# Antibody Fv substitutions against beta2-glycoprotein I

The target is human beta2-glycoprotein I.

Target sequence: TKASCKLPVKKATVVYQGERVKIQEKFKNGMLHGDKVSFFCKNKEKKCSYTEDAQCIDGTIEVPKCFKEHSSLAFWKTDASDVKPC

Starting Fv, with VH and VL each numbered sequentially: VH: EVQLVESGGGLVQPGGSLRLSCAASEFTISEYDMSWVRQAPGKGLEWVSVIDDSGGTKYADSVKGRFTISRDSSKNTLYLQMNSLRAEDTAVYYCARQEPFVGLQYWGQGTLVTVSS VL: DIQMTQPPSPLFASVGDRVTITCRASQSIRNYLAWYQQKPGKAPKLLIYKADLLFSGVPSRFSGSGSETEFTLTISSLQPDDFATYYCQQVYDYPLTFGQGTKVEIK

Every structure and binding outcome here is a computer prediction, not a measurement.

## The VH loops facing target Arg20

Trial 1. How does VH Asp53 to Glu affect predicted binding?

Result: Positively. In CDR-H2, Asp53 rests against target Lys77, whereas Glu53 forms salt bridges with Lys77 and Arg20. The extra methylene probably brings the negative charge within reach of these basic side chains. This variant becomes the baseline.

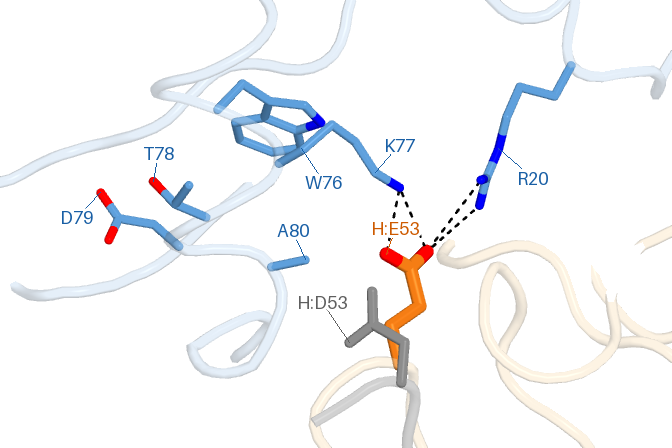
VH Asp53 to Glu near target Arg20 and Lys77, with the old side chain gray, the new one orange and target residues blue. These views use one predicted model apiece and draw its polar contacts as dashes; the text goes by what most predictions agree on, which may be fewer bonds.

Trial 2. Is VH Tyr32 to Val an improvement over the baseline?

Result: No, it is predicted to be a large step backward. The CDR-H1 tyrosine lies against target Arg20, while valine makes no lasting contact. The hydrogen bond from the VH Glu31 backbone to Arg20 also goes, as do some VL contacts. The ring may help position the arginine, so Tyr32 stays.

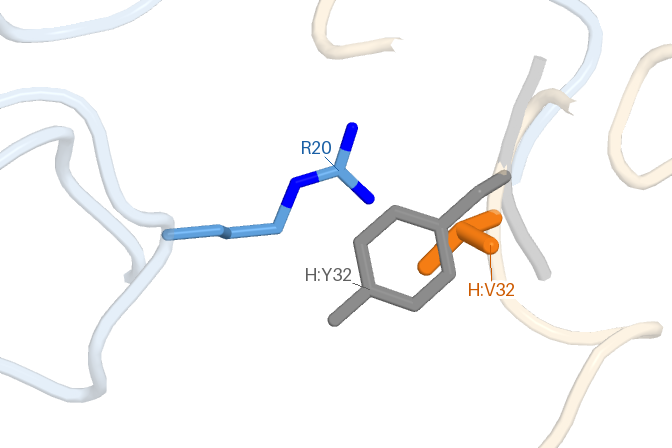
VH Tyr32 to Val beside target Arg20.

## CDR-H3 and the surrounding loops

Trial 3. What is the verdict on VH Val102 to Tyr with VL Asp93 to Ser: tighter, looser or the same?

Result: Far looser, by prediction. In the baseline, Val102 in CDR-H3 meets target Val15, and Asp93 in CDR-L3 has no stable contact. The variant cannot be placed reliably on the target. Tyrosine may be too bulky here, but either substitution could be responsible, and neither is kept.

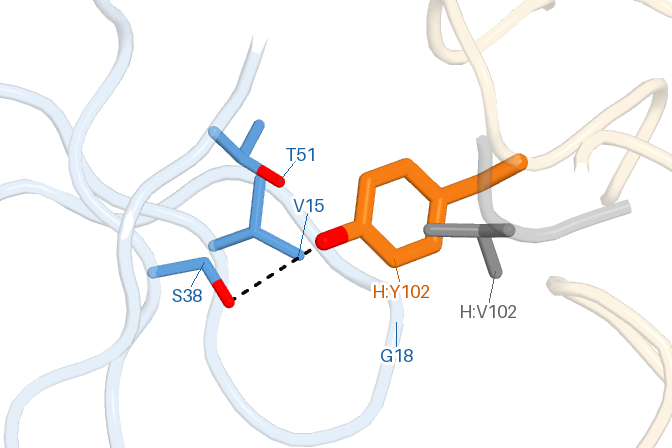
VH Val102 to Tyr near target Val15, Gly18, Ser38 and Thr51.

Trial 4. In what direction, if any, does VH Glu53 to Asp with VL Phe55 to Met move predicted binding?

Result: Sharply downward. The pair shortens the acid that reaches target Arg20 and Lys77 and removes a CDR-L2 ring covering target Gly18 and Glu19. No dependable binding arrangement emerges. Trial 1 favors Glu53, but methionine's share of the damage is unknown. Both are dropped.

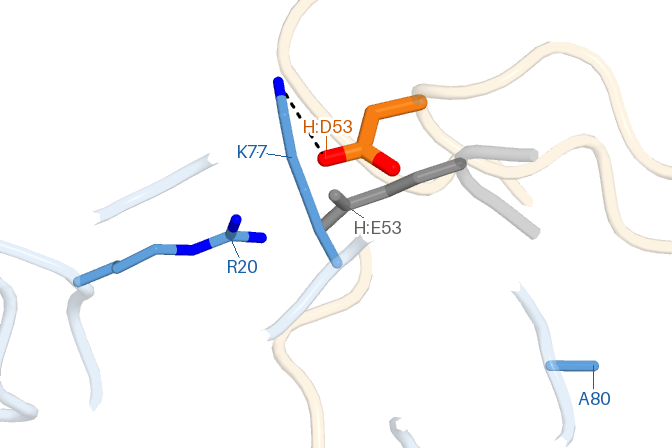
VH Glu53 to Asp near target Arg20, Lys77 and Ala80.

Trial 5. Is VH Tyr32 to Thr with VH Gln105 to Phe tolerated without loss of affinity?

Result: No, predicted affinity falls steeply, and the Fv's position becomes uncertain. Threonine lacks the ring that lies on target Arg20, and phenylalanine cannot supply Gln105's side-chain hydrogen bonding at the target Gly18 backbone. Either loss could matter, so the baseline stands.

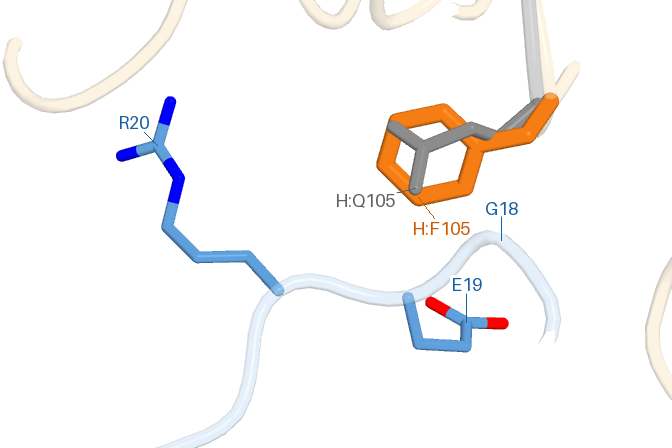
VH Gln105 to Phe, with the variant superimposed on the earlier design's pose, near target Gly18, Glu19 and Arg20.

Trial 6. What do VH Ser30 to Asp and VH Pro100 to Leu do to predicted binding?

Result: They improve it. Position 30 in CDR-H1 holds no steady contact before or after. In CDR-H3, Pro100 only grazes target Arg20, Phe40 and Val83, while leucine settles against Phe40 and Val83. Better hydrophobic packing is a plausible cause, though this trial cannot separate the substitutions. Both enter the baseline, despite lost contacts from VH Val102 to target Val15 and VL Arg30 to target Cys86.

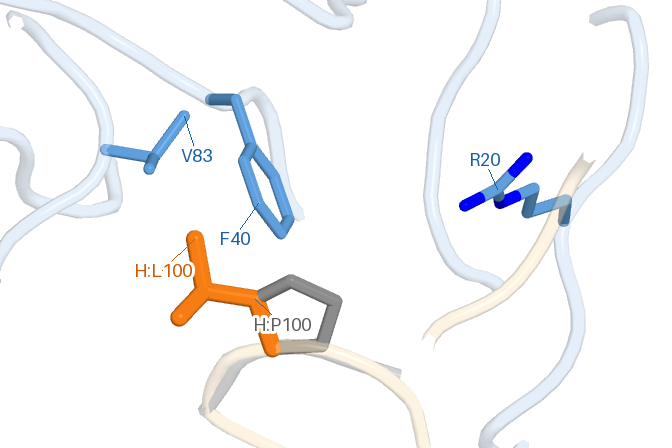
VH Pro100 to Leu near target Arg20, Phe40 and Val83.

Trial 7. Does VH Tyr32 to Ala with VH Glu53 to Ala improve on the baseline?

Result: No, it is a predicted step backward. The tyrosine's packing on target Arg20 and the glutamate's salt bridges to Arg20 and Lys77 vanish, and neither alanine holds a contact. VH Leu100 also leaves target Phe40. The contacts do not explain why this setback is milder than that of Val32 alone on an earlier baseline. Neither alanine is retained.

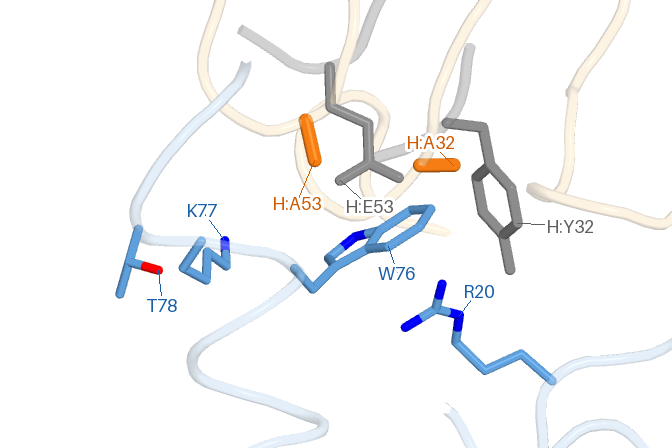
VH Glu53 to Ala and VH Tyr32 to Ala near target Arg20, Trp76 and Lys77.

Trial 8. Tighter, looser or the same with VH Val102 to Ile and VL Tyr32 to Glu?

Result: Much looser in the model. Isoleucine packs against target Val15, which valine now only brushes. In CDR-L1, Tyr32 lightly touches target Tyr50 and Thr51, and glutamate keeps no firm contact. VH Leu100 loses target Phe40, VL Lys50 loses target Ser38, and VL Tyr92 loses target Pro85. The disruption seems to spread across the interface, with neither substitution singled out. Both are discarded.

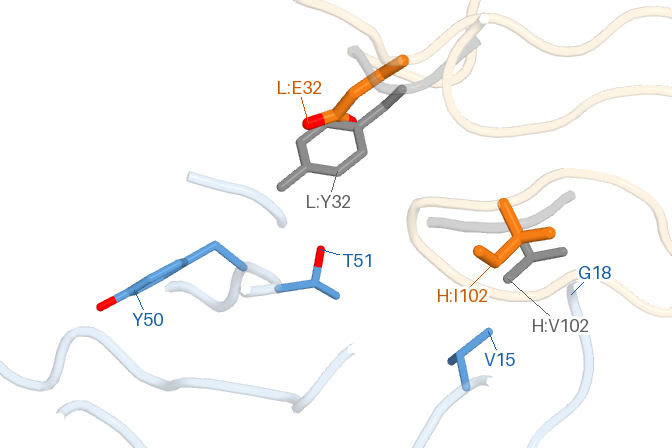
VH Val102 to Ile and VL Tyr32 to Glu near target Val15, Gly18, Tyr50 and Thr51.

## CDR-L2, CDR-H2 and their neighbors

Trial 9. Which way, if any, does VL Phe55 to His move predicted binding?

Result: It stays about where it is. Histidine still covers target Gly18 and exchanges packing on Glu19 for a hydrogen bond to it. The trade appears roughly even, and Phe55 remains.

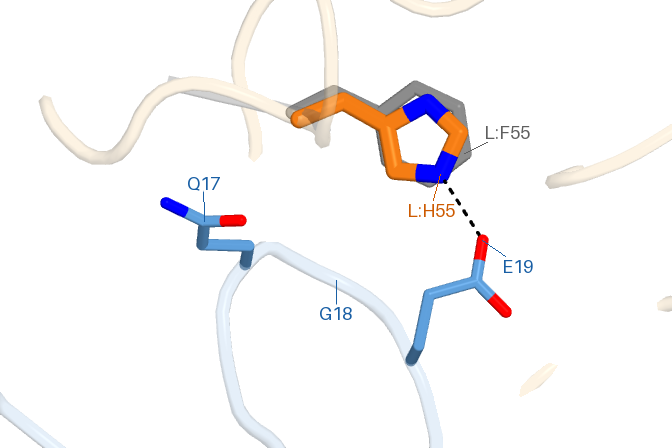
VL Phe55 to His beside target Gln17, Gly18 and Glu19.

Trial 10. Is VH Asp52 to Leu with VL Leu96 to Tyr tolerated?

Result: Yes, and predicted affinity even improves. Asp52 in CDR-H2 has no stable contact in this baseline, whereas leucine lies against target Asp82. Removing a negative charge near that acid may help. Position 96 in CDR-L3 has no steady contact with either residue, though an indirect contribution is possible. VH Val102 regains target Val15, and VL Arg30 regains target Cys86. Both substitutions join the baseline.

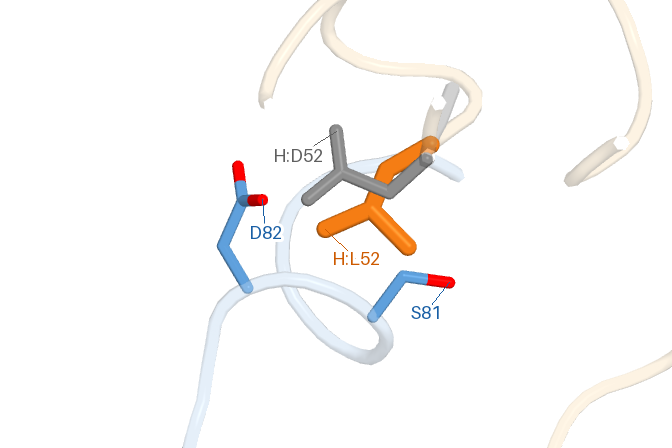
VH Asp52 to Leu beside target Ser81 and Asp82.

Trial 11. How is predicted binding affected by VL Ser56 to Leu?

Result: It isn't, really. This CDR-L2 position hydrogen-bonds to target Gln17 backbone to backbone, which either residue can do. Leucine adds packing on Gln17, but VL Phe55 loses its packing on target Glu19, perhaps canceling the benefit. Ser56 stays.

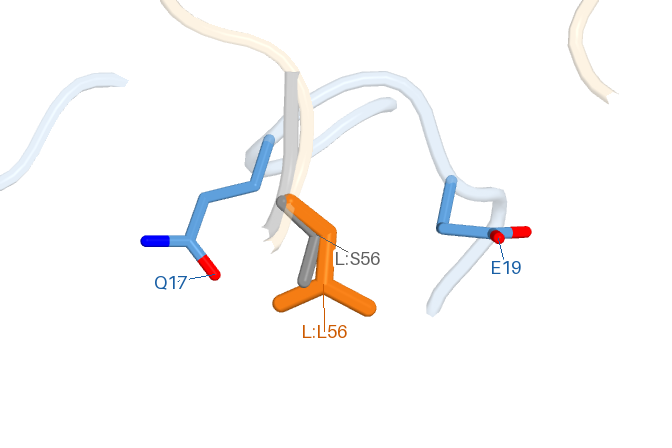
VL Ser56 to Leu near target Gln17 and Glu19.

## Around target Phe40, Pro85 and Cys86

Trial 12. Is VL Arg30 to Lys an improvement?

Result: No, it is predicted to be on par. Both residues hydrogen-bond from CDR-L1 to the backbone of target Cys86, suggesting that either long, basic donor serves. The baseline keeps arginine.

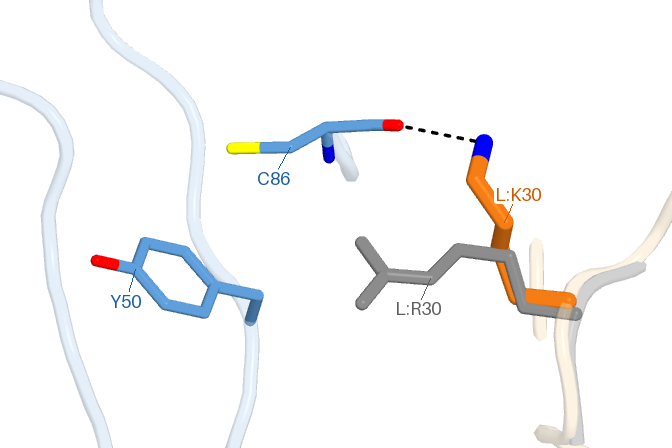
VL Arg30 to Lys near target Tyr50 and Cys86.

Trial 13. What is the verdict on VH Leu52 to Asp with VH Leu100 to Pro?

Result: Looser, as modeled. Aspartate gives up the contact with target Asp82. Proline touches target Val83 in place of leucine's Phe40 and Ala80. VL Tyr32 and Tyr92 also lose hydrogen bonds to the backbones of target Thr51 and Cys86, respectively. Since VH Asp30 and VL Tyr96 are still present, at least one of the leucines evidently matters. Both stay.

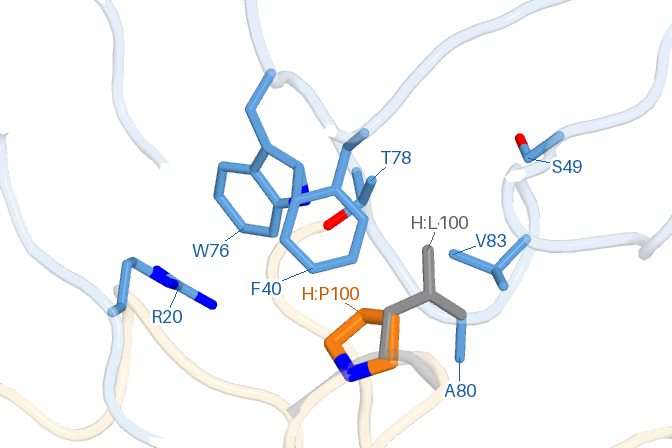
VH Leu100 to Pro near target Phe40, Ala80 and Val83.

## VL loops and CDR-H2 along the target surface

Trial 14. In what direction does VL Phe55 to Tyr shift predicted binding, if at all?

Result: In neither direction, appreciably. Tyrosine preserves the packing on target Gly18 and Glu19 and adds a hydrogen bond to Glu19. That bond may merely replace one with water. Phe55 is retained.

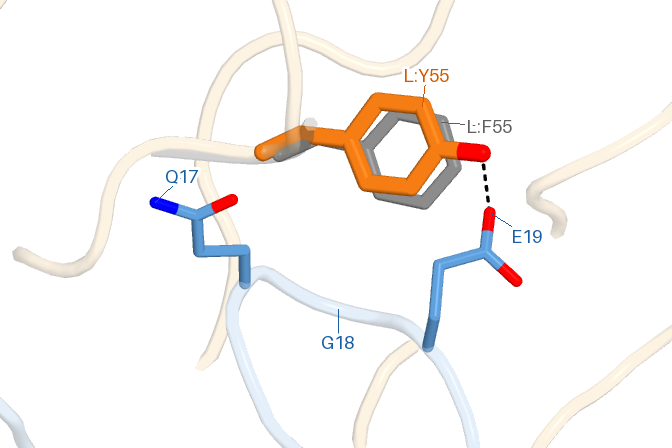
VL Phe55 to Tyr beside target Gln17, Gly18 and Glu19.

Trial 15. Is VH Asp33 to Asn with VL Tyr32 to Leu tolerated without loss of affinity?

Result: Yes, predicted affinity is essentially unchanged. Asparagine in CDR-H1 drops the hydrogen bond to target Ser81. Leucine trades the bond to the target Thr51 backbone for packing on Pro85, while VL Tyr92 loses its bond to target Cys86. These bonds may be dispensable, or the new packing may compensate. Neither substitution is adopted.

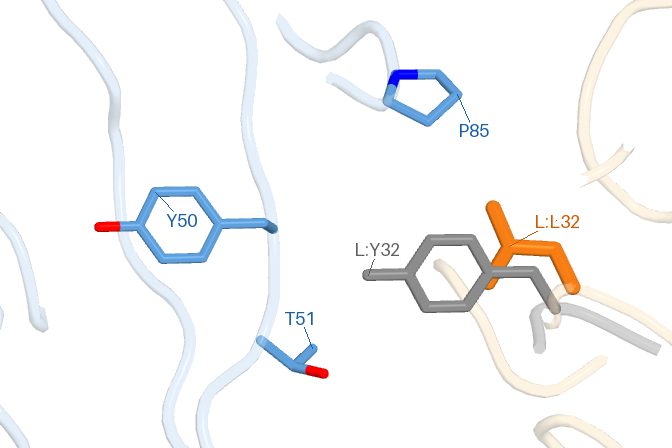
VL Tyr32 to Leu near target Tyr50, Thr51 and Pro85.

Trial 16. What does VL Leu54 to Tyr do to predicted binding?

Result: Very little. Leucine in CDR-L2 skims target Gln17, and tyrosine skims Gln17 and Gly18. The position seems too peripheral for a larger ring to help, and Leu54 stays.

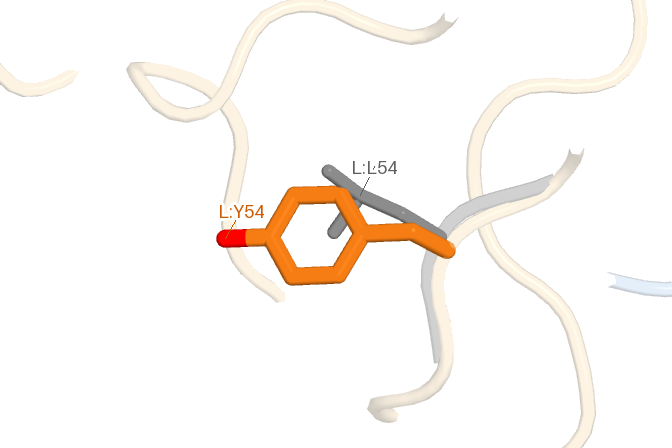
VL Leu54 to Tyr, with no target residue close enough to be drawn.

Trial 17. Does VL Leu53 to Trp with VL Tyr92 to Glu beat the baseline?

Result: No, the prediction is a step backward. Leu53 in CDR-L2 hardly reaches target Lys36, while tryptophan packs against target Lys36, Val37 and Asp53. In CDR-L3, glutamate loses tyrosine's close packing on target Pro85 and its bond to the Cys86 backbone. VH Leu100 shifts from target Phe40 to Pro85. The losses may outweigh the new packing, although tryptophan could itself disturb the fit. Neither is kept.

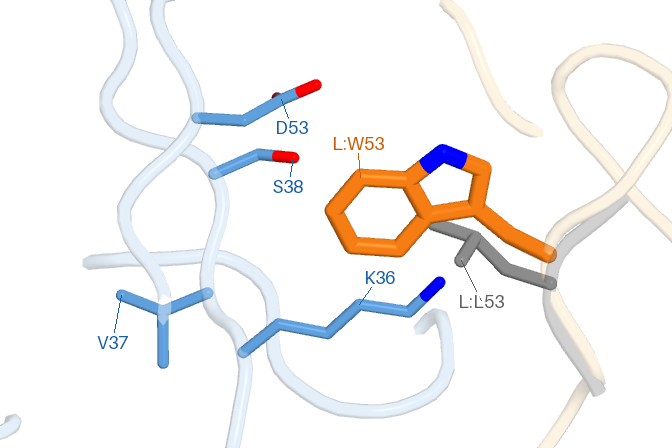
VL Leu53 to Trp near target Lys36, Val37, Ser38 and Asp53.

Trial 18. Is binding tighter, looser or the same with VH Leu52 to His?

Result: About the same, by prediction. Histidine lacks leucine's steady contact with target Asp82, so that packing appears unnecessary. Avoiding an acid at position 52 may matter more, though no trial isolates this. Leu52 remains.

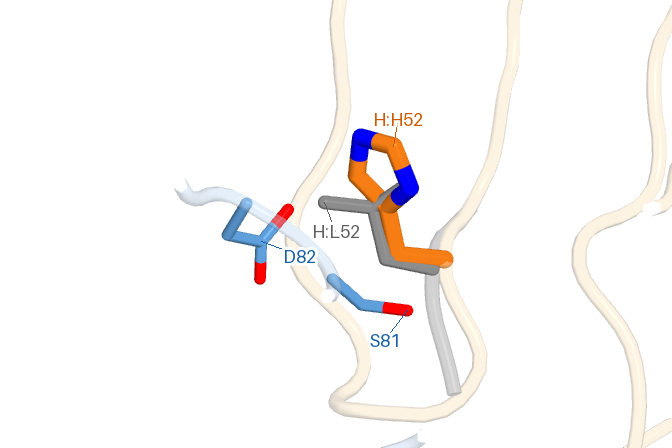
VH Leu52 to His beside target Ser81 and Asp82.

## The whole interface

The best design is the baseline from trial 10. It carries VH Asp30, Leu52, Glu53 and Leu100 with VL Tyr96. It is predicted to bind far better than the starting Fv, with a confidently modeled interface.

Final sequence: VH: EVQLVESGGGLVQPGGSLRLSCAASEFTIDEYDMSWVRQAPGKGLEWVSVILESGGTKYADSVKGRFTISRDSSKNTLYLQMNSLRAEDTAVYYCARQELFVGLQYWGQGTLVTVSS VL: DIQMTQPPSPLFASVGDRVTITCRASQSIRNYLAWYQQKPGKAPKLLIYKADLLFSGVPSRFSGSGSETEFTLTISSLQPDDFATYYCQQVYDYPYTFGQGTKVEIK

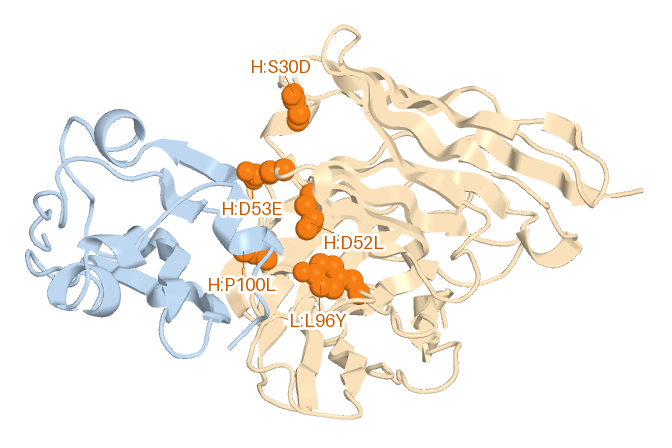
The final complex, with the target pale blue, the binder pale orange and side chains that differ from the start as orange spheres.

What does this target want? At target Arg20, the predictions favor the ring of VH Tyr32 and the long acid of VH Glu53, the positions best supported by single substitutions. Around target Phe40 and Ala80, they favor a hydrophobic residue such as VH Leu100, and near target Asp82, leucine or histidine at VH 52. Over target Gly18 and Glu19, Phe, His and Tyr serve equally at VL 55, as do Arg and Lys at VL 30 beside target Cys86.

Other modeled contacts go untested by substitution. VH Glu99 pairs with target Arg20, VH Arg97 with target Glu19, and VL Lys50 with target Asp53. Aromatic VH Phe101 covers target Ser49 to Thr51 and Pro85, while VL Tyr49 lies on target Val15, Gln17 and Gly18.

The predictions argue against small residues at VH 32 and against shortening VH Glu53. More tentatively, because the evidence comes from paired substitutions, they disfavor enlarging VH Val102, replacing VH Gln105 with Phe, or putting glutamate at VL 32 or 92. Extra contacts from VL 55 or 56 bring no clear predicted gain.